# Mutating a minibinder against the PknB PASTA domain

The target is the PASTA domain of the serine/threonine-protein kinase PknB from Mycolicibacterium smegmatis.

Target sequence: NPRNVQVPDVAEQSADDAQAALQNRGFKTVIDRQPDNEVPPGLVIGTDPEAGSELGAGEQVTINVST

Starting binder sequence: SPEERAREIARAYRAMAFLGRRIFEPGAPEDKKERREQSMARTAEDLLRLGVSEEEIYEAFLEALVEAVGPELEPEMEELVDRVLAGAERRLRN

Modelled complex:
């Protein structure tokens, strides 16, 4: 079903690149900045829902960005 | 501003160290290595936009990789930084 799209793995990318990648897939995006012990500031820790999840067009993906 | 430039170079150094440890980790998946190289290219692009020279970026990135991983794979690191800088230049043209 072409309307169900998997969330791409955008971890360790810049927040801007991750946002572009998700928006190009049709998702709405929200940036959530949180501290992380391993991921340097400015890089993506992960997403919610996680990479590989299937969502419909226009659904929201939260991008967790290290601060 | 000189403070912004210094801050961004330091951020880039940390990002390169983090990504480099993962690229050169034994058994690292190839698809993740490609994404990490793209992230390195974006990091270099940001520095180029701030006016940091290619030479300064090359030296900083190589130093970060050697510090993070150790010197044994320095030739591979040099090739990686060359690819990363080429990628950053392509990103600037687009």
């Amino acid at each position: 079903n072409p309307r169900n799209v998997q969330v791409p793995d955008v971890a360790e990318q810049s927040a801007d690149d991750a946002q572009a990648a998700l928006q190009n897939r049709g998702f709405k995006t929200v940036i959530d900045r949180q501290p992380d012990n391993e991921v340097p500031p400015g890089l993506v820790i992960g997403t919610d829902p996680e990479a590989g999840s299937e969502l419909g067009a226009g659904e929201q993906v939260t991008i967790n960005v290290s601060t | 501003s000189p403070e912004e430039r210094a801050r961004e170079i330091a951020r880039a150094y940390r990002a390169m160290a983090f990504l480099g440890r993962r690229i050169f980790e034994p058994g690292a998946p190839e698809d993740k290595k490609e994404r990490r190289e793209q992230s390195m290219a974006r990091t270099a692009e940001d520095l180029l936009r701030l006016g940091v020279s290619e030479e300064e970026i090359y030296e900083a990135f190589l130093e970060a990789l050697v510090e993070a991983v150790g010197p044994e794979l320095e030739p591979e690191m040099e090739e990686l930084v060359d690819r990363v800088l080429a990628g950053a230049e392509r990103r600037l043209r687009n």

All structures and binding outcomes here come from prediction, and none has been measured.

## Helices 1 and 2 around the target's E12 loop

The S39->T variant should, by prediction, bind the target more tightly than the starting binder. On binder helix 2, S39 hydrogen-bonds to the backbone of target E12. T39 keeps that bond and also rests against target Q13, although binder F18 loses its contact with target L43. Threonine retains serine's hydroxyl and adds a methyl group, so the gain plausibly comes from extra packing around an intact hydrogen bond. This variant becomes the parent sequence, the one to which further mutations are added.

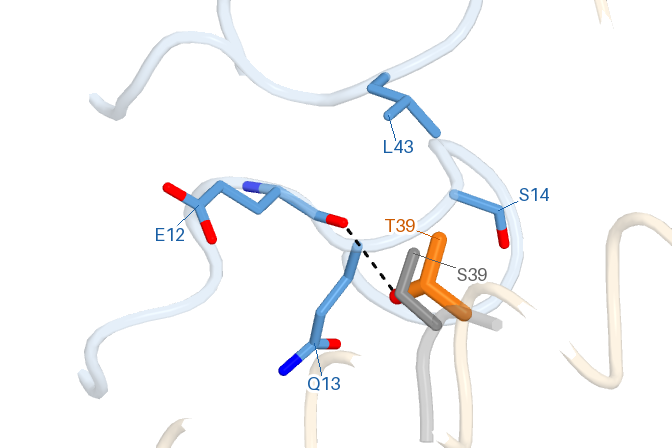
S39->T with target E12, Q13, S14 and L43, showing the old side chain in gray, the new one in orange and target residues in blue. Dashes in these pictures mark polar contacts in a single prediction; the description keeps to bonds found in a majority of the models.

With F18->N/V66->L in place, the target is predicted to be engaged about as well as by the parent sequence. F18, on binder helix 1, lays its ring against target E12, E38, V39 and P40. The small, polar N18 instead hydrogen-bonds to the backbone of target E12, and the binder sits in a different pose, which may offset the lost packing. Position 66, on helix 3, makes no lasting target contact as either valine or leucine. Neither mutation is kept.

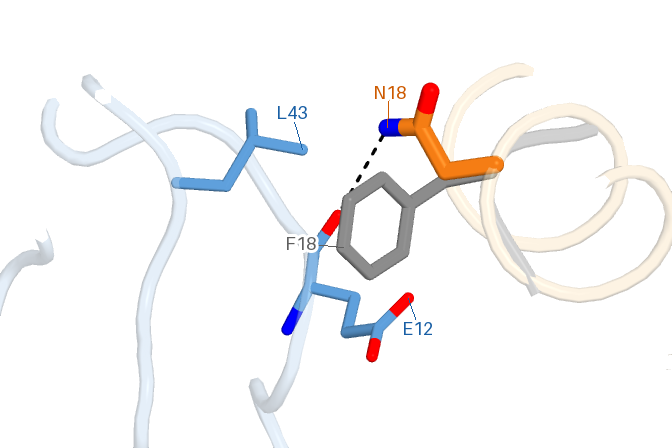
F18->N with target E12 and L43, the old binder superimposed on the new pose.

K32->Y/R36->H probably impairs binding slightly, according to the prediction. In the parent sequence, these helix 2 residues form salt bridges, K32 with target D9 and R36 with target E12. Y32 only grazes target E12, while H36 hydrogen-bonds to it, and binder T39 loses its backbone hydrogen bond. Binder R14, R22 and R42 gain packing against target P41, E12 and D16, respectively, which may cushion the loss of charge pairing. The parent sequence is unchanged.

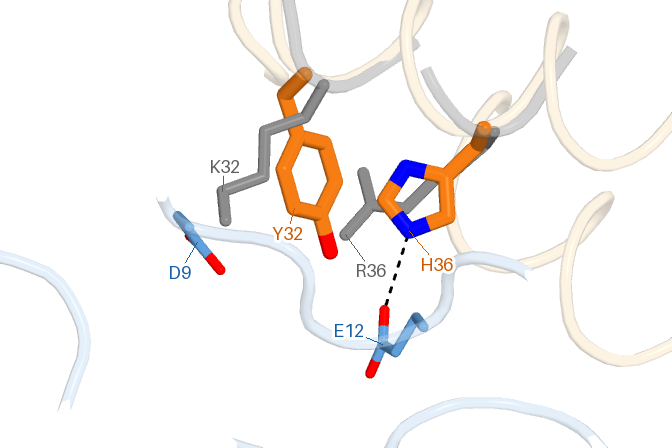
K32->Y/R36->H with target D9 and E12.

## The acidic residues across the target's face

Carrying R91->E, the binder is expected to bind the target less readily. R91 reaches from binder helix 4 to form a salt bridge with target D17. E91 has no stable partner on the target, and the bridge between binder R42 and target D16 disappears too. The likely cause is charge reversal, since a carboxylate now stands near an acidic patch that would tend to repel it. R91 stays.

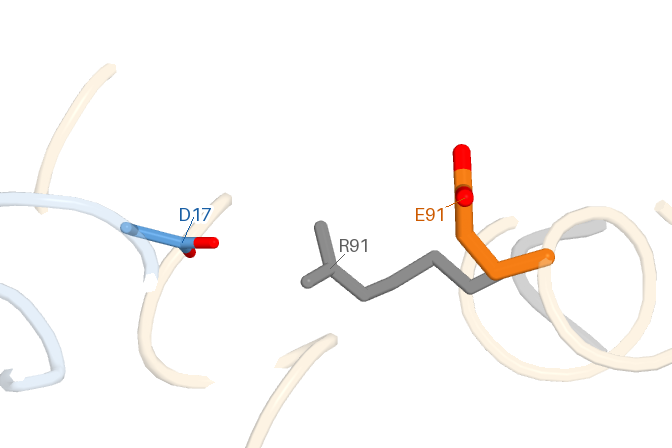
R91->E with target D17.

After F18->L/L19->H, the binder is predicted to hold the target far more loosely than the parent sequence does. Before the change, binder F18 covers target E12 and the stretch from E38 to P40, and its helix 1 neighbor L19 just brushes target E12. Afterward, the binder cannot be placed reliably, so no new contacts can be read. Losing the aromatic ring could be responsible, as could making position 19 more polar, and the pair does not separate these effects. Both mutations are dropped.

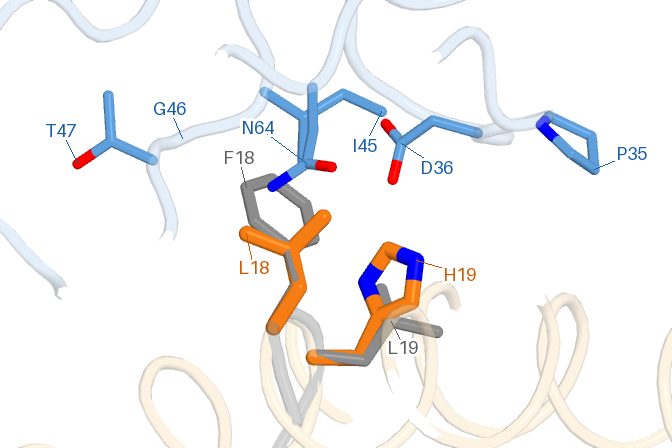
F18->L/L19->H with target P35, D36, I45, G46, T47 and N64, the old binder superimposed on the new pose.

The K32->H mutant looks like a step backward in predicted binding. The salt bridge from binder K32 to target D9 is lost, and H32 makes no persistent target contact. Histidine is shorter than lysine and mostly uncharged at neutral pH, so it is probably a poor partner for this aspartate. New packing of binder R14 against target P41 and binder R42 against target D16 apparently does not compensate. K32 is retained.

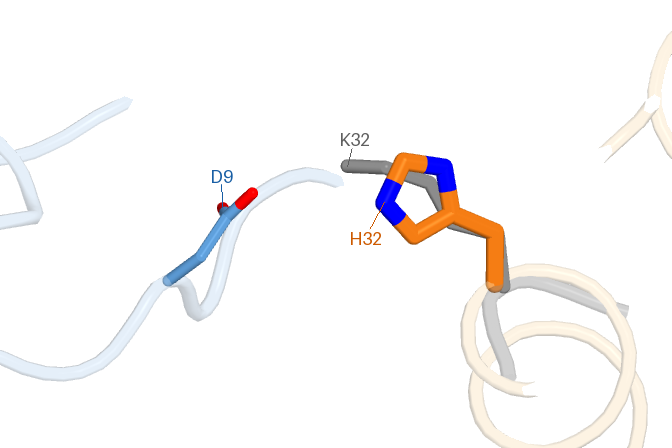
K32->H with target D9.

## Helix 2 near target S14, D16 and D17

The R42->L variant is predicted to bind the target far less tightly than the parent sequence. Binder R42 hydrogen-bonds to target S14 and forms salt bridges with target D16 and D17. With leucine there, no dependable binding pose emerges. A purely hydrocarbon side chain offers neither charge nor hydrogen bonds, which probably makes it a poor match for this polar patch. The mutation is set aside.

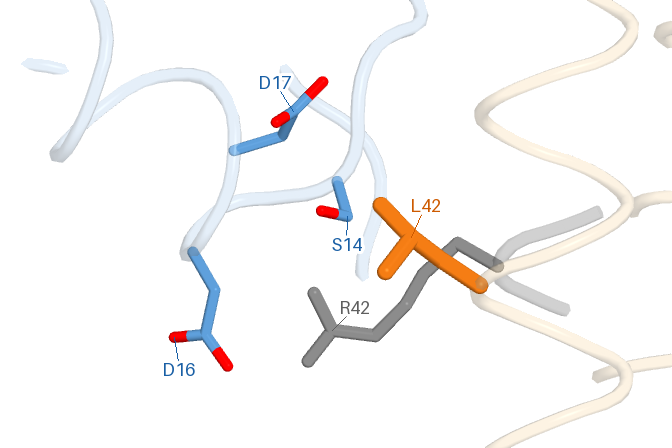
R42->L with target S14, D16 and D17.

With A44->V in place, modelled engagement of the target is far worse than for the parent sequence. A44 lies on binder helix 2 and has no regular contact with the target, yet the valine variant cannot be positioned with any confidence. The contacts do not explain this. One possibility is that valine, which is bulkier and less suited to helices than alanine, disturbs the binder's own fold. A44 stays.

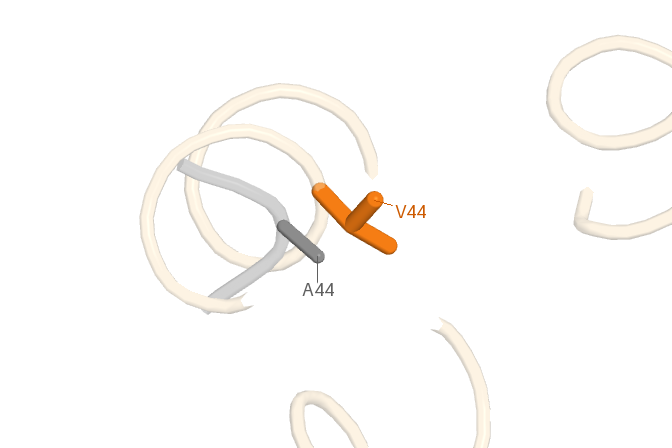
A44->V, with no target residue near enough to be drawn.

R42->Y probably impairs binding severely, going by the prediction. The links from binder R42 to target S14, D16 and D17 give way to a complex too uncertain to interpret. Tyrosine can form hydrogen bonds, so that ability alone seems insufficient here. Its large, rigid ring may fit badly or hold the hydroxyl away from suitable partners. The parent sequence keeps R42.

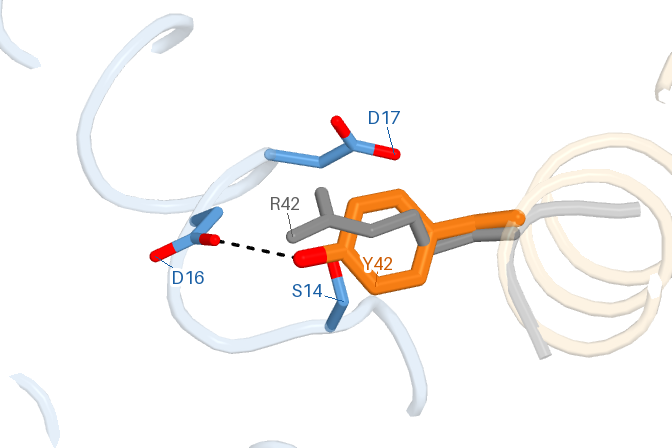
R42->Y with target S14, D16 and D17.

Given R42->H, the binder is expected to bind the target about as readily as before. H42 gives up arginine's salt bridges, but it nestles against target S14 and D16 and hydrogen-bonds to D16. Elsewhere, binder R11 gains packing and a backbone hydrogen bond with target P41, and binder F18 regains contact with target L43.

Read alongside leucine and tyrosine, histidine suggests that position 42 can do without salt bridges if a compact polar group fits the patch, though the gains elsewhere may also contribute. With no net advantage, the mutation is not carried forward.

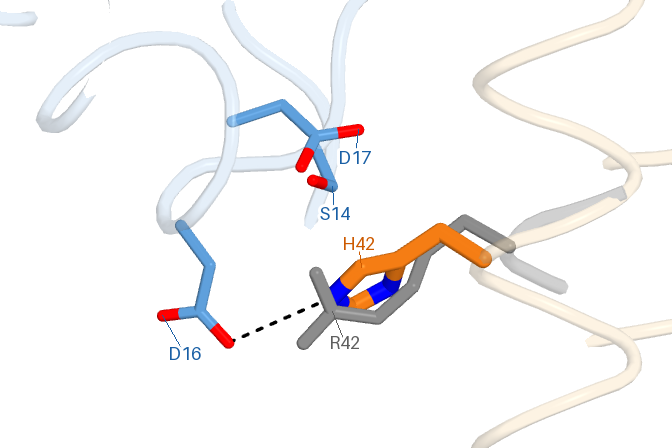
R42->H with target S14, D16 and D17.

## Helix 1 along target E12 and the E38 to L43 stretch

After R11->L/F18->Y, the binder is predicted to hold the target more tightly than the parent sequence does. Binder R11 has no consistent target contact in the parent sequence, whereas L11 lies against target P41, a nonpolar ring that suits leucine. Binder Y18 preserves phenylalanine's packing against target E12, E38, V39 and P40 and adds a hydrogen bond to E12. Binder R14 also settles against target P41.

Each mutation offers a plausible benefit, but they arrive together, so neither can take the credit alone. The parent sequence now carries R11->L/F18->Y/S39->T.

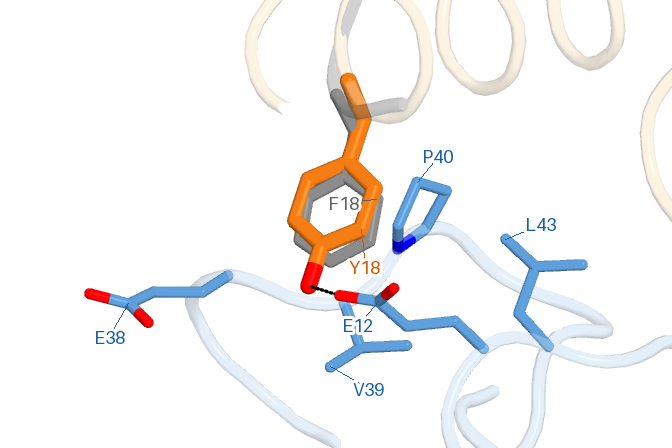
F18->Y with target E12, E38, V39, P40 and L43.

The L11->N mutant looks like a wash in predicted binding. Binder N11 leans on target P41 just as leucine does. Binder A15 gains contact with target L43 and binder K32 bridges to target D9, while binder R14 loses target P41 and binder Y18 loses target E38. These shifts may roughly cancel, and position 11 does not appear to require a hydrophobic side chain. L11 remains in the parent sequence.

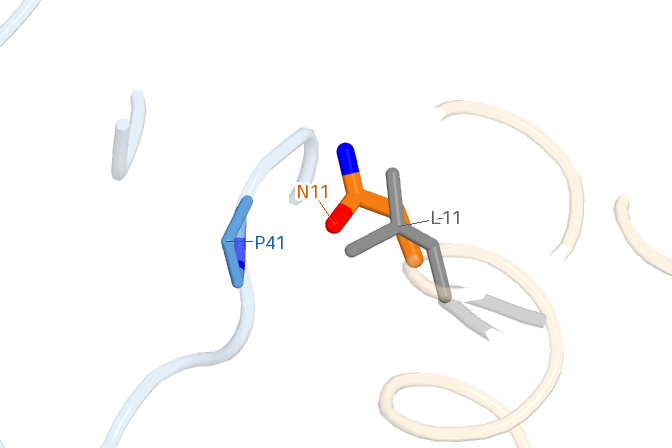
L11->N with target P41.

The R22->S variant should, by prediction, bind the target far less tightly than the parent sequence. Binder R22 forms a salt bridge with target E12, and with serine in its place no trustworthy pose is found. Serine is uncharged and probably too short to reach the glutamate. The size of the loss suggests that the other binder residues around target E12 cannot stand in for this arginine. R22 is kept.

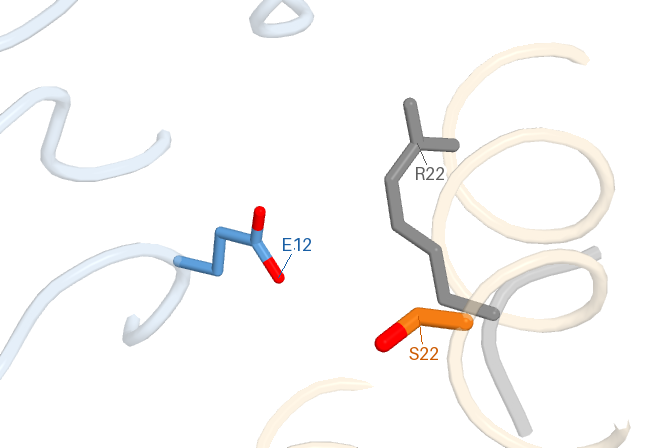
R22->S with target E12.

With M16->L in place, the target is predicted to be engaged less well than by the parent sequence. Neither side chain at binder position 16 stays in touch with the target, so the effect is probably indirect. Binder Y18 loses its packing against target E38 and V39, and binder R14 leaves target P41. Meanwhile, target D9 gains a salt bridge from binder K32, along with packing and a backbone hydrogen bond from binder R35. The branched leucine may shift how helix 1 sits, at a cost that the helix 2 gains do not repay. M16 stays.

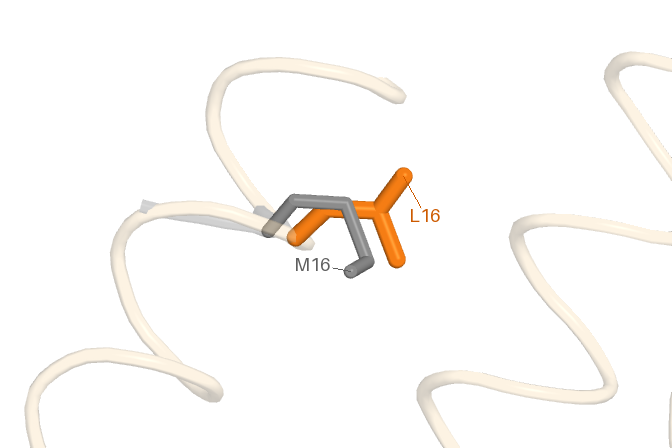
M16->L, with no target residue near enough to be drawn.

A15->I probably improves binding, according to the prediction. The methyl group of binder A15 hardly reaches target P40 and L43, whereas I15 packs against both. The larger hydrophobic side chain likely fills space over this nonpolar patch. Binder L19 now rests against target E12, and binder R35 gains packing and a backbone hydrogen bond with target D9, although binder R14 loses contact with target P41. The mutation is carried forward.

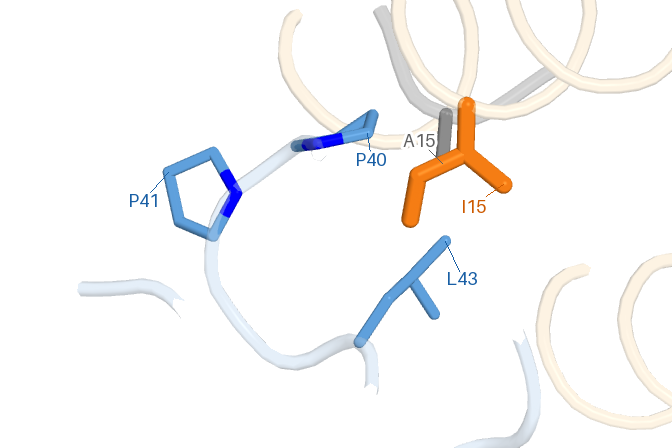
A15->I with target P40, P41 and L43.

## The whole interface

The best variant of the series is R11->L/A15->I/F18->Y/S39->T. It is predicted to bind far better than the starting binder, and its interface is modelled with confidence.

Final binder sequence: SPEERAREIALAYRIMAYLGRRIFEPGAPEDKKERREQTMARTAEDLLRLGVSEEEIYEAFLEALVEAVGPELEPEMEELVDRVLAGAERRLRN

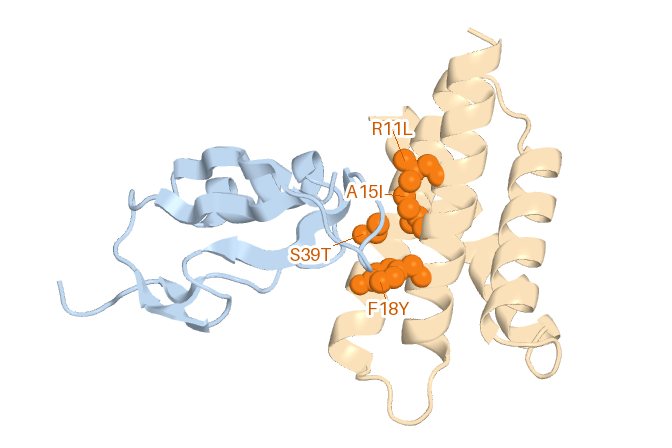
The whole final complex, with the target in pale blue, the binder in pale orange and the side chains that differ from the start as orange spheres.

The predictions favor a binder that surrounds target E12. Binder R22 and R36 supply positive charge, Y18 adds a hydrogen bond and packing, and L19 lies alongside. Threonine is preferred to serine at binder position 39, where it bonds to the backbone of target E12 and, in the final complex, touches target L43. The other acidic sites also favor long basic side chains, with binder R35 meeting target D9, binder R42 meeting target D16 and D17, and binder R91 meeting target D17. Histidine is tolerated at position 42.

Along target E38 to L43, the predictions favor close packing from helix 1. That means tyrosine's aromatic ring at binder position 18 in this pose, a larger hydrophobic residue such as isoleucine at 15, and a side chain at 11 that reaches target P41, whether leucine or asparagine.

They argue against serine at binder position 22, histidine at 32, leucine or tyrosine at 42, and a negative charge at 91. They also favor keeping M16 and A44, where even conservative mutations weaken predicted binding although neither residue holds the target directly.